# Mutations at the interface between a nanobody and a thioesterase

A phenylalanine, set among valines and serines, marks the site on an Actinomycetota thioesterase where the nanobody studied here is modelled to bind. All structures and mutational effects described below come from computation, and none from experiment.

Target sequence: MVLVRRKLRRVREEQDRAPGRGSRSATPGHLPQTDARLMTVFDIEVAKRFKDLDPYDHVSNATFLDYVMEARVRVYRALGMYDRGVVGQVVVRQEINYLRPIRFSIEPLMTRTWFSHIGTSSFTMETQLIDEGQLAADAKSVMVCFDKVSSSSRPIPPEFRLLVEEHLEN

Starting nanobody: EVQLVESGGGVVQPGGSLRLSCVASRITDRLDFMAWYRQTPGNQRDWLATIINDWYLNYADSVKGRFTVSRDNAKNTVYLQMNSLRPEDTALYYCRDMINGYWGQGTLVTVSS

The two are predicted to dock like this:
């Protein structure tokens, strides 16, 4: 059954742009910092690009992992992790199930991302790619905090650990 | 509960070679980020080499050019090939899972005439 623990937020309804020309609010791939602190699941729109298509007008399988990476980076930004001295980390494992093709459309791809595990030096993020309301892929990415000078893993920095633990989805 | 098993240690003359193996006890465990260490009595474990998947290899200066780390994904095994062995290479050799921090039990290498 559903295992999501998050509080409802009303603050986000107030972030409409002024009525002007052209730009719609459908483009931002980040959440305001205050909103992100109350979430365990991050829903982020990712634009599809024409260069992502294979000759059959579907997004190539290789591009799915690029969308997963973009979603991950936007979660880091939404949590302010770059401002808190997040240091080098490497992706050591990625698993992905390709469930449906992703077709080109002007509608953005929806991504749903969460932290599913945290260890001493590693953490896992899971991402769903949702195209036109249907699950197209699910992925699991294992990251490790890595020190290039020592050629070793290192403990997750305490401030980063706290962020992941606050957003851990069991 | 991931356990690592080192093997291939033994007694060898100076200038000789040995190949050590590191296998995860469960066949489904992957060895994506592994390192080799060695330890002499009374000392801390010394780092020797690190391998991450197929894109990162690095060695301690003391073994560079003599030791080689490799992987065999079909056997879920990481190897340490040790050539031109010297008496100062005598030690207990460990592999380590750098994702989870697990150590093996070690395999003894003795280099003596």
């Amino acid at each position: 059954m559903v295992l999501v623990r998050r509080k409802l937020r009303r603050v986000r309804e107030e972030q409409d742009r002024a009525p002007g020309r052209g730009s719609r609010s459908a483009t931002p791939g980040h959440l305001p910092q205050t909103d992100a602190r109350l979430m365990t699941v991050f829903d982020i729109e990712v634009a599809k690009r024409f260069k992502d298509l294979d000759p059959y007008d579907h997004v190539s399988n290789a591009t799915f992992l690029d969308y997963v990476m973009e979603a991950r980076v936007r979660v880091y930004r939404a949590l302010g992790m770059y401002d808190r001295g997040v240091v080098g980390q490497v992706v050591v494992r990625q698993e992905i199930n390709y469930l449906r093709p992703i077709r080109f459309s002007i509608e953005p791809l929806m991504t749903r991302t969460w932290f599913s595990h945290i260890g001493t030096s590693s953490f896992t993020m899971e991402t769903q790619l949702i195209d036109e309301g249907q699950l197209a892929a699910d992925a699991k990415s294992v990251m490790v905090c890595f020190d290039k000078v020592s050629s070793s893993s290192r403990p997750i920095p305490p401030e980063f650990r706290l962020l992941v633990e606050e957003h851990l989805e069991n | 509960e991931v356990q690592l098993v080192e093997s291939g240690g033994g007694v060898v003359q100076p200038g000789g070679s040995l190949r050590l193996s590191c296998v995860a006890s469960r066949i489904t465990d992957r060895l994506d980020f592994m390192a080799w260490y060695r330890q002499t009595p009374g000392n801390q474990r010394d780092w020797l080499a690190t391998i991450i998947n197929d894109w990162y290899l690095n060695y301690a200066d003391s073994v560079k050019g003599r030791f080689t780390v490799s992987r065999d994904n079909a056997k879920n095994t990481v190897y340490l090939q040790m050539n031109s062995l010297r008496p100062e290479d005598t030690a207990l050799y460990y592999c380590r899972d750098m994702i989870n921090g697990y150590w093996g039990q070690g395999t003894l290498v003795t280099v003596s005439s």

Residues are numbered sequentially along each chain, without an antibody numbering scheme. At the outset, target Phe146 meets binder Phe33 from CDR1 and Ile52 and Tyr56 from CDR2, while binder Asp32 forms a salt bridge with target Arg93. Every mutation is made in the binder, and each mutant is compared with its parent, the best design so far.

## Arg30Tyr + Tyr56Phe

With Arg30Tyr + Tyr56Phe, the binder's predicted hold on the target tightens, and this mutant becomes the parent. Tyr30 lies against target Arg93 as the arginine did, perhaps relieving repulsion between like charges. Phe56 gives up a hydrogen bond to target Ser151, still touches Ser151 and Phe146, and adds Lys148. Binder Asp32 also gains contact with target Val92. Either mutation could account for the gain.

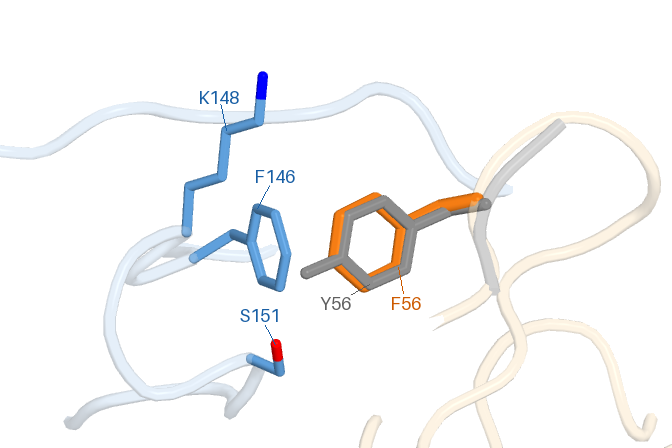
Tyr56Phe, with the old side chain in gray, the new in orange, and target Phe146, Lys148 and Ser151 in blue. In every panel, a dashed line is a polar contact in that particular model; the text counts only contacts that most of the models share.

## Asp32Ser + Thr50Ile

Asp32Ser + Thr50Ile is predicted to strongly disfavor complex formation, and no reliable binding geometry emerges. Serine cannot reproduce the salt bridge to target Arg93, and isoleucine lacks a hydroxyl to hydrogen-bond with the backbone of target Ser151. Both losses may contribute, and the parent is kept.

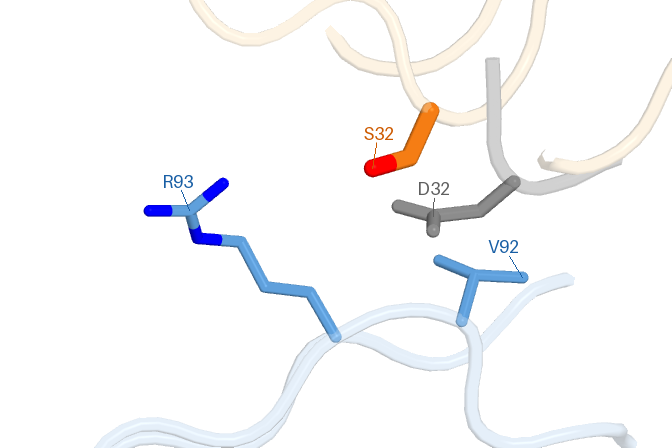
Asp32Ser beside target Val92 and Arg93.

## Tyr30Ser + Phe56Tyr

Carrying Tyr30Ser + Phe56Tyr, the binder forms a weaker modelled interaction than the parent does. The short Ser30 scarcely reaches target Arg93, while Tyr56 recovers its hydrogen bond to target Ser151 but loses packing there and on Lys148. The restored bond apparently does not repay the lost packing, and the pair is dropped.

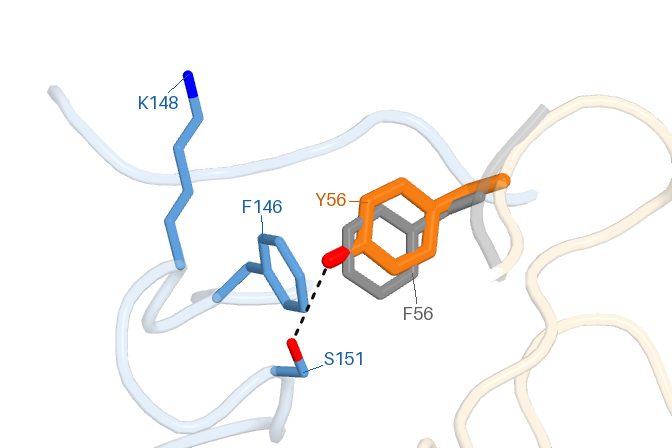
Phe56Tyr with target Phe146, Lys148 and Ser151.

## Tyr30Asn + Met98Glu

With Tyr30Asn + Met98Glu, the computed hold loosens sharply, and the binder cannot be placed with confidence. In the parent, which stands, Tyr30 rests on target Arg93 and Met98 on target Ser152. Asparagine offers less surface than a ring, and glutamate may be costly to strip of water where methionine sat.

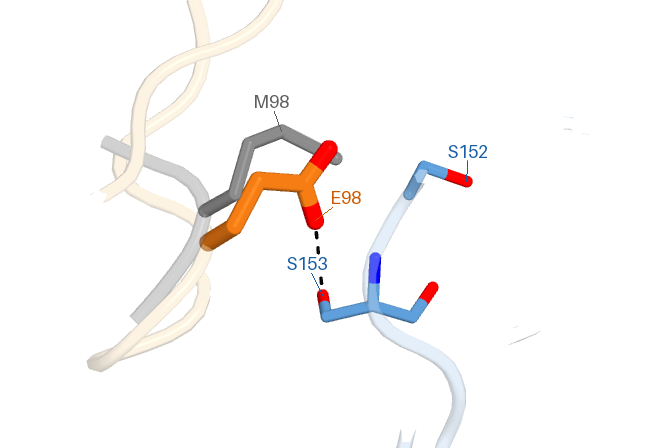
Met98Glu next to target Ser152 and Ser153.

## Tyr30Arg + Met98Asp

Tyr30Arg + Met98Asp is expected to disfavor complex formation severely, yielding no dependable complex, and is discarded. Arg30 was compatible with docking in the starting design, so suspicion falls on placing another acid beside target Ser152, although Asp98 is not tested alone.

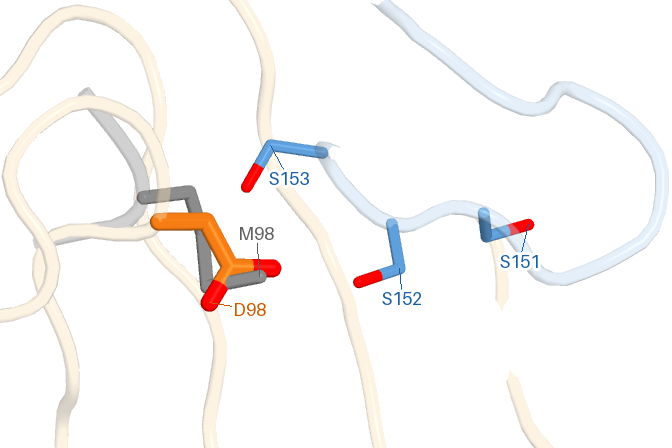
Met98Asp overlaid on the parent's pose, near target Ser151, Ser152 and Ser153.

## Met98His + Ile99Val

Carrying Met98His + Ile99Val, the binder has a stronger predicted interaction than the parent, and both CDR3 mutations are carried forward. Met98 touched target Ser152 and bonded to Ser153 through its own backbone; His98 packs against both serines and hydrogen-bonds to Ser153. Val99 trades the isoleucine's contacts with target Val92 and Val144 for a backbone hydrogen bond to target Ser122. A polar ring plausibly suits the serines, and a smaller neighbor may let the loop settle closer.

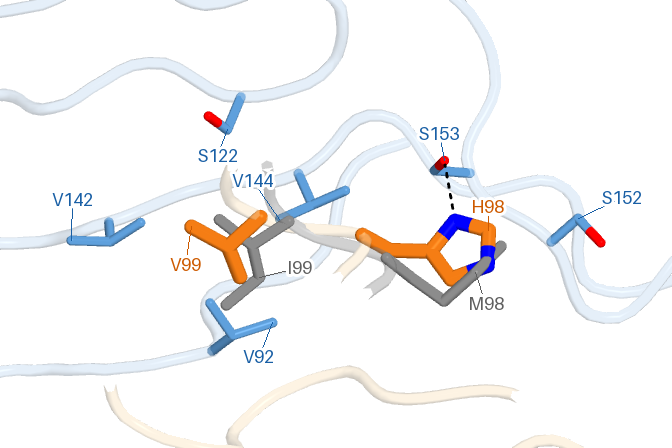
Met98His + Ile99Val among target Val92, Ser122, Val144, Ser152 and Ser153.

## Phe33Leu + Ile52Glu

With Phe33Leu + Ile52Glu, the modelled grip slackens greatly, leaving no credible pose, and the parent is retained. Phe33 spanned target Val144, Phe146, Ser152 and Ser153, while Ile52 leaned on target Phe146. Removing a ring and introducing a charge probably spoils this largely nonpolar cluster.

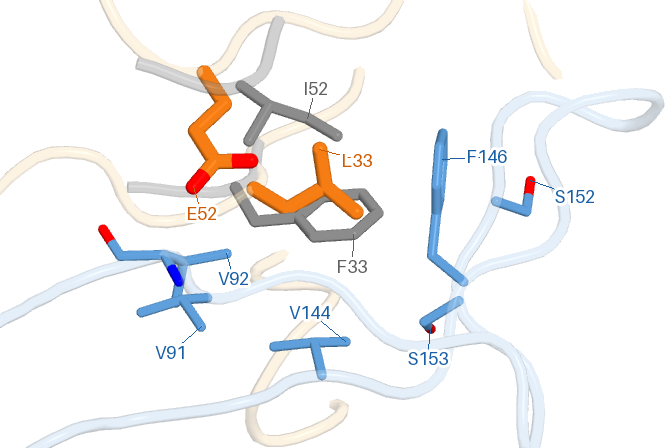
Phe33Leu + Ile52Glu superposed on the parent's pose, with target Val92, Val144 and Phe146.

## Thr28Asp + Leu57Lys

Thr28Asp + Leu57Lys is predicted to disfavor complex formation and is not kept. Neither position 28 in CDR1 nor position 57 in CDR2 touches the target consistently, before or after. Binder His98 loses its packing on target Ser152, but the contacts do not explain how.

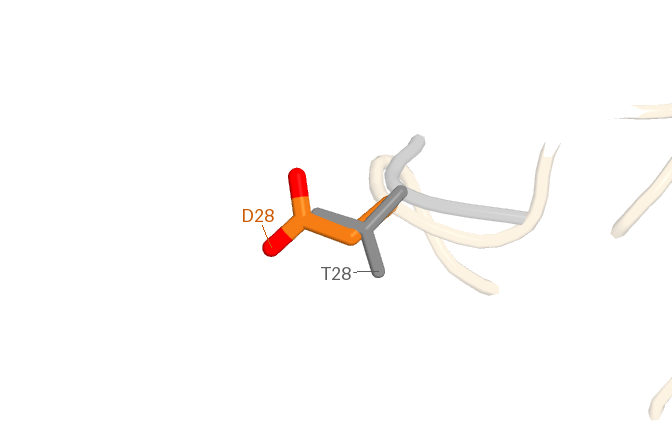
Thr28Asp, with no target residue near enough to be drawn.

## Arg96Ala + Val99Ile

Carrying Arg96Ala + Val99Ile, the binder shows a far weaker computed interaction, with no trustworthy pose, so the parent remains. Arg96 has no stable target contact but might support the shape of CDR3. Isoleucine was tolerated at position 99 earlier, yet beside His98 it could disturb the backbone bond to target Ser122.

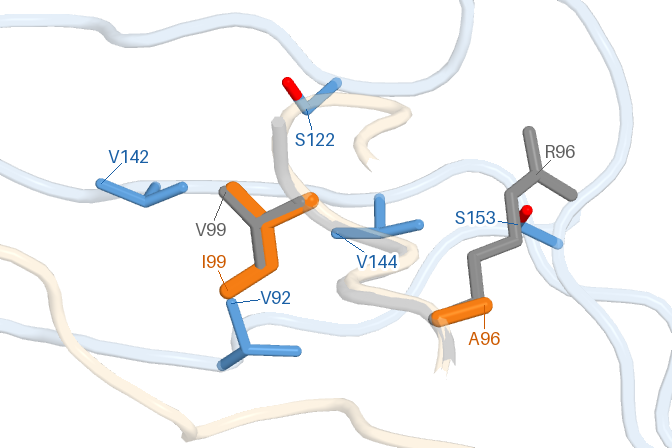
Arg96Ala + Val99Ile laid onto the parent's pose, with target Val92, Ser122, Val144 and Ser153.

## Asp32Tyr + Asn53Val

With Asp32Tyr + Asn53Val, the predicted hold loosens drastically, and the mutant, whose placement is uncertain, is set aside. Tyrosine removes the charge that paired with target Arg93, and valine has no amide to bond with the backbone of target Val92. These polar links may help to orient the binder.

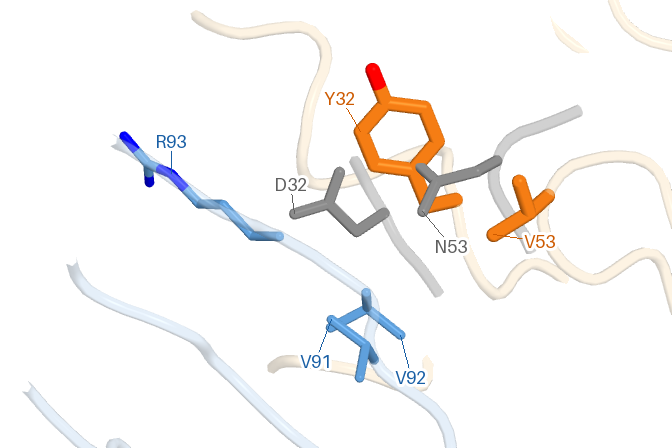
Asp32Tyr + Asn53Val facing target Val91, Val92 and Arg93.

## Tyr30Glu + Ile52Leu

Tyr30Glu + Ile52Leu is computed to disfavor complex formation heavily and is dropped. Glu30 still lies against target Arg93, though without a salt bridge, and Leu52 keeps target Phe146 while adding Val92. These contacts leave so large a decline unexplained, but they show that neighboring opposite charges do not guarantee a gain.

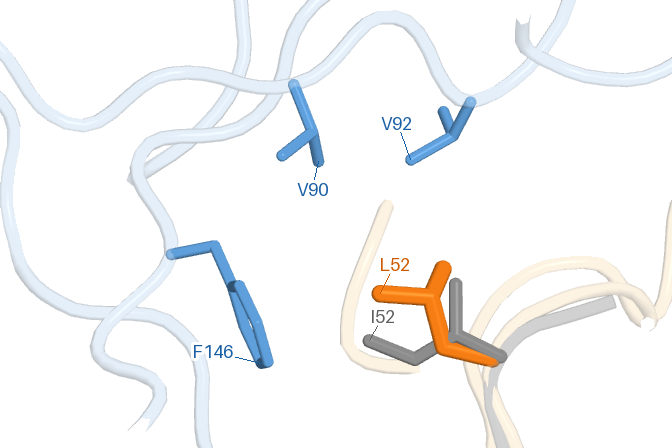
Ile52Leu, with the parent laid onto the mutant's pose, near target Val90, Val92 and Phe146.

## Phe33Trp + His98Lys

Carrying Phe33Trp + His98Lys, the binder is predicted to interact far more weakly and finds no convincing pose, leaving the parent in place. Both original rings pack against target Ser152 and Ser153. Tryptophan may crowd this shared space, while a flexible, charged lysine may imitate histidine poorly.

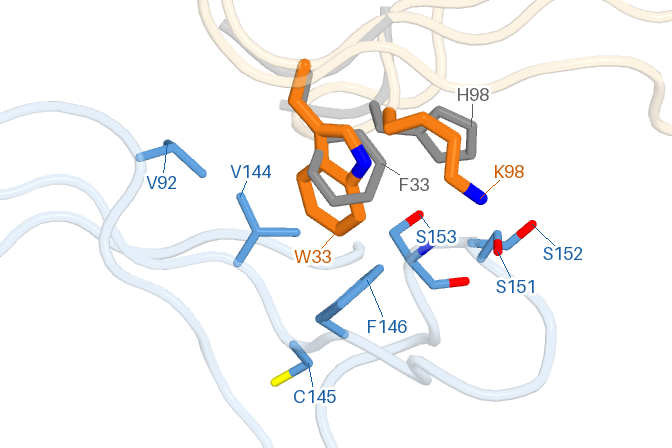
Phe33Trp + His98Lys overlaid on the parent's pose, with target Val144, Phe146, Ser152 and Ser153.

## Tyr30Leu + Phe56Ile

With Tyr30Leu + Phe56Ile, the expected hold is much looser, no reliable complex is found, and neither mutation is kept. The parent's rings met target Arg93 from position 30 and target Phe146, Lys148 and Ser151 from position 56. Both replacements are hydrophobic, which suggests that flatness or reach matters at one position at least.

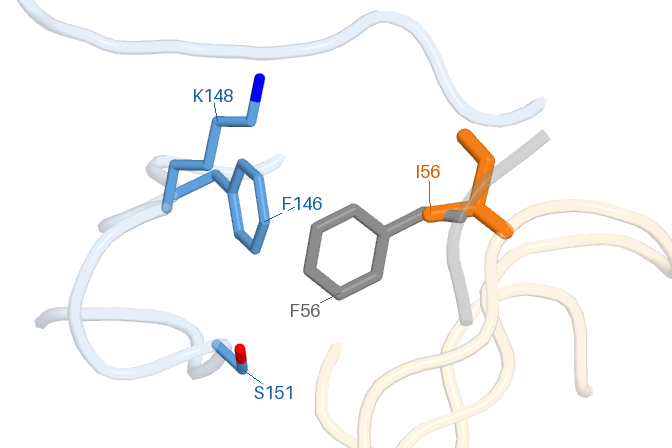
Phe56Ile placed on the parent's pose, beside target Phe146, Lys148 and Ser151.

## Phe33Val + Phe56Ile

Phe33Val + Phe56Ile is predicted to work strongly against complex formation and is discarded, its binding geometry unresolved. Both phenylalanines touched target Phe146, and shorter, β-branched side chains probably cannot cover the same surface.

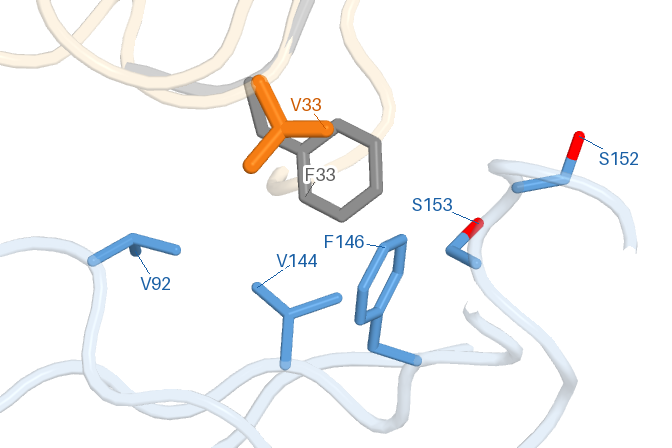
Phe33Val superposed on the parent's pose, with target Val92, Val144, Phe146, Ser152 and Ser153.

## Phe56Gly + Arg96Pro

Carrying Phe56Gly + Arg96Pro, the binder forms a much weaker modelled interaction and cannot be positioned reliably, so the parent stands. Glycine removes the side chain that met target Phe146, Lys148 and Ser151. Proline, at a position without lasting target contact, may distort the CDR3 backbone.

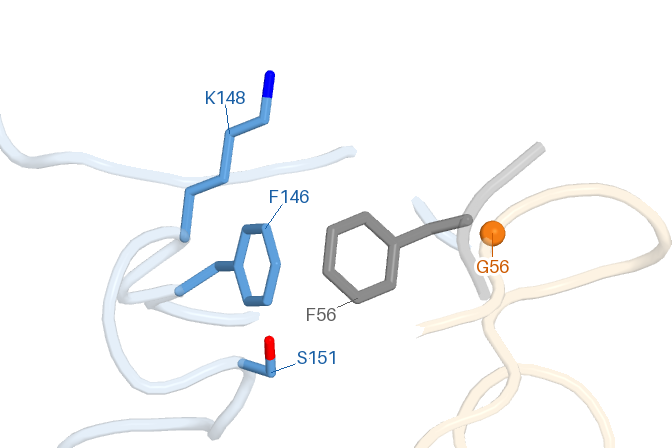
Phe56Gly laid onto the parent's pose, opposite target Phe146, Lys148 and Ser151.

## Met34Val + Asn100Glu

With Met34Val + Asn100Glu, the predicted hold tightens, and this mutant becomes the parent. Asn100 made no persistent contact, whereas the longer Glu100 hydrogen-bonds to target His117, extending the reach of CDR3. That bond is a plausible cause. Position 34 has no steady target contact in either form, but an indirect contribution from Val34 cannot be excluded.

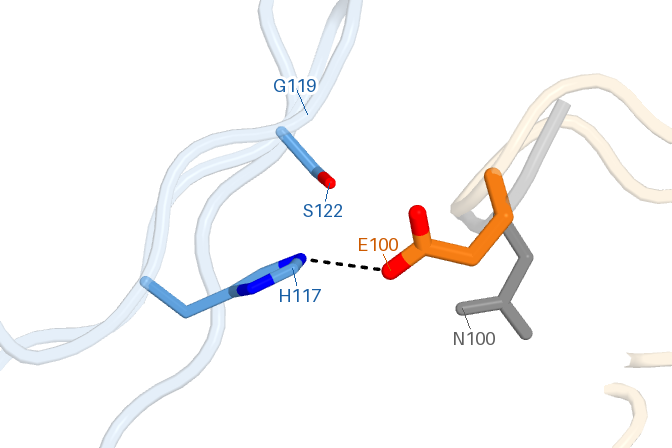
Asn100Glu near target His117, Gly119 and Ser122.

## Phe33Trp + Glu100Ala

Phe33Trp + Glu100Ala is expected to disfavor complex formation greatly, gives no dependable pose, and is not retained. Alanine cannot keep the bond to target His117, and tryptophan may again be too bulky where Phe33 fits against target Val92, Val144 and Phe146.

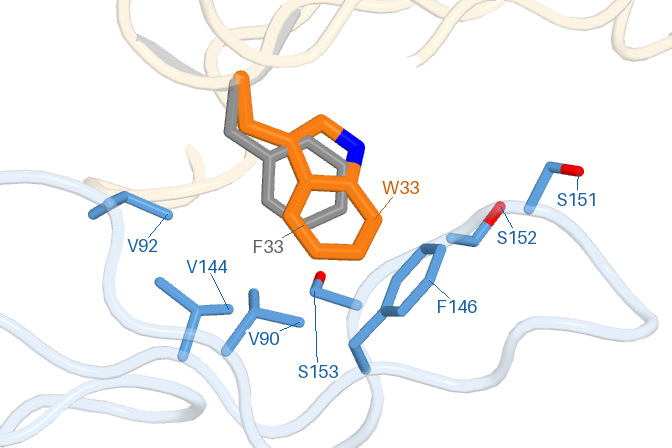
Phe33Trp overlaid on the parent's pose, among target Val92, Val144, Phe146, Ser152 and Ser153.

## Thr50Asp + Asn53Asp

Carrying Thr50Asp + Asn53Asp, the binder has a far weaker predicted interaction and no well-defined placement, and the parent is kept. Thr50 and Asn53 hydrogen-bonded to the target backbone at Ser151 and Val92, respectively. If their partners are carbonyl oxygens, charged aspartates would offer no hydrogen and would instead repel them.

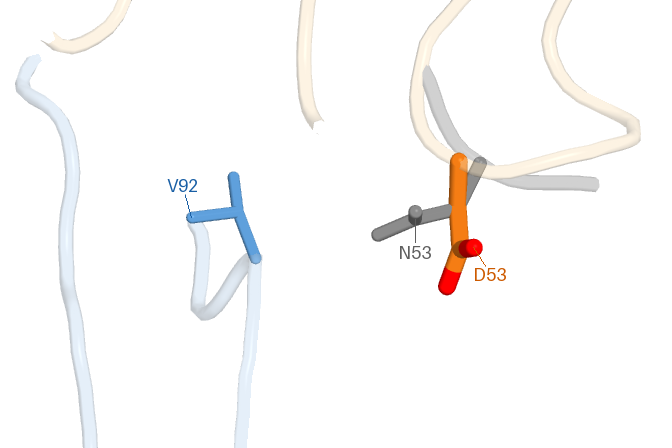
Asn53Asp placed on the parent's pose, beside target Val92.

## What the target asks of a binder

The best design carries Arg30Tyr + Met34Val + Tyr56Phe + Met98His + Ile99Val + Asn100Glu. Its predicted binding is far better than that of the starting nanobody, although the interface is modelled with only moderate confidence.

Final nanobody: EVQLVESGGGVVQPGGSLRLSCVASRITDYLDFVAWYRQTPGNQRDWLATIINDWFLNYADSVKGRFTVSRDNAKNTVYLQMNSLRPEDTALYYCRDHVEGYWGQGTLVTVSS

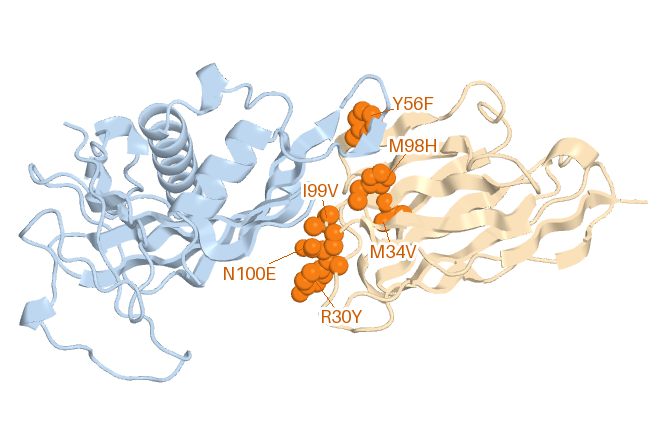
The final complex, with the target in pale blue, the binder in pale orange, and side chains that differ from the start as orange spheres.

The predictions favor a nonpolar center around target Phe146, supplied by binder Phe33, Ile52 and Phe56, with Trp55 nearby on target Val90. At target Arg93 they favor a ring for packing, Tyr30, beside an acid for the salt bridge, Asp32. Neutral polar side chains complete the CDR2 contacts: binder Asn53 bonds to the backbone of target Val92, and binder Thr50 and Asn58 bond to target Ser151, which framework Trp47 also touches. In CDR3, the favored combination is His98 against target Ser152 and Ser153, a compact Val99 that bonds to target Ser122 and, in the final complex, touches Val144, and Glu100 reaching target His117.

Because the mutations come in pairs, preferences at single positions remain inferences. With that limit, the predictions argue against resizing Phe33, removing the rings at positions 30 and 56, giving up the acid at 32, or placing acids at 50, 52, 53 or 98. They also favor keeping binder Arg96, since a residue with no steady target contact is not necessarily free to change.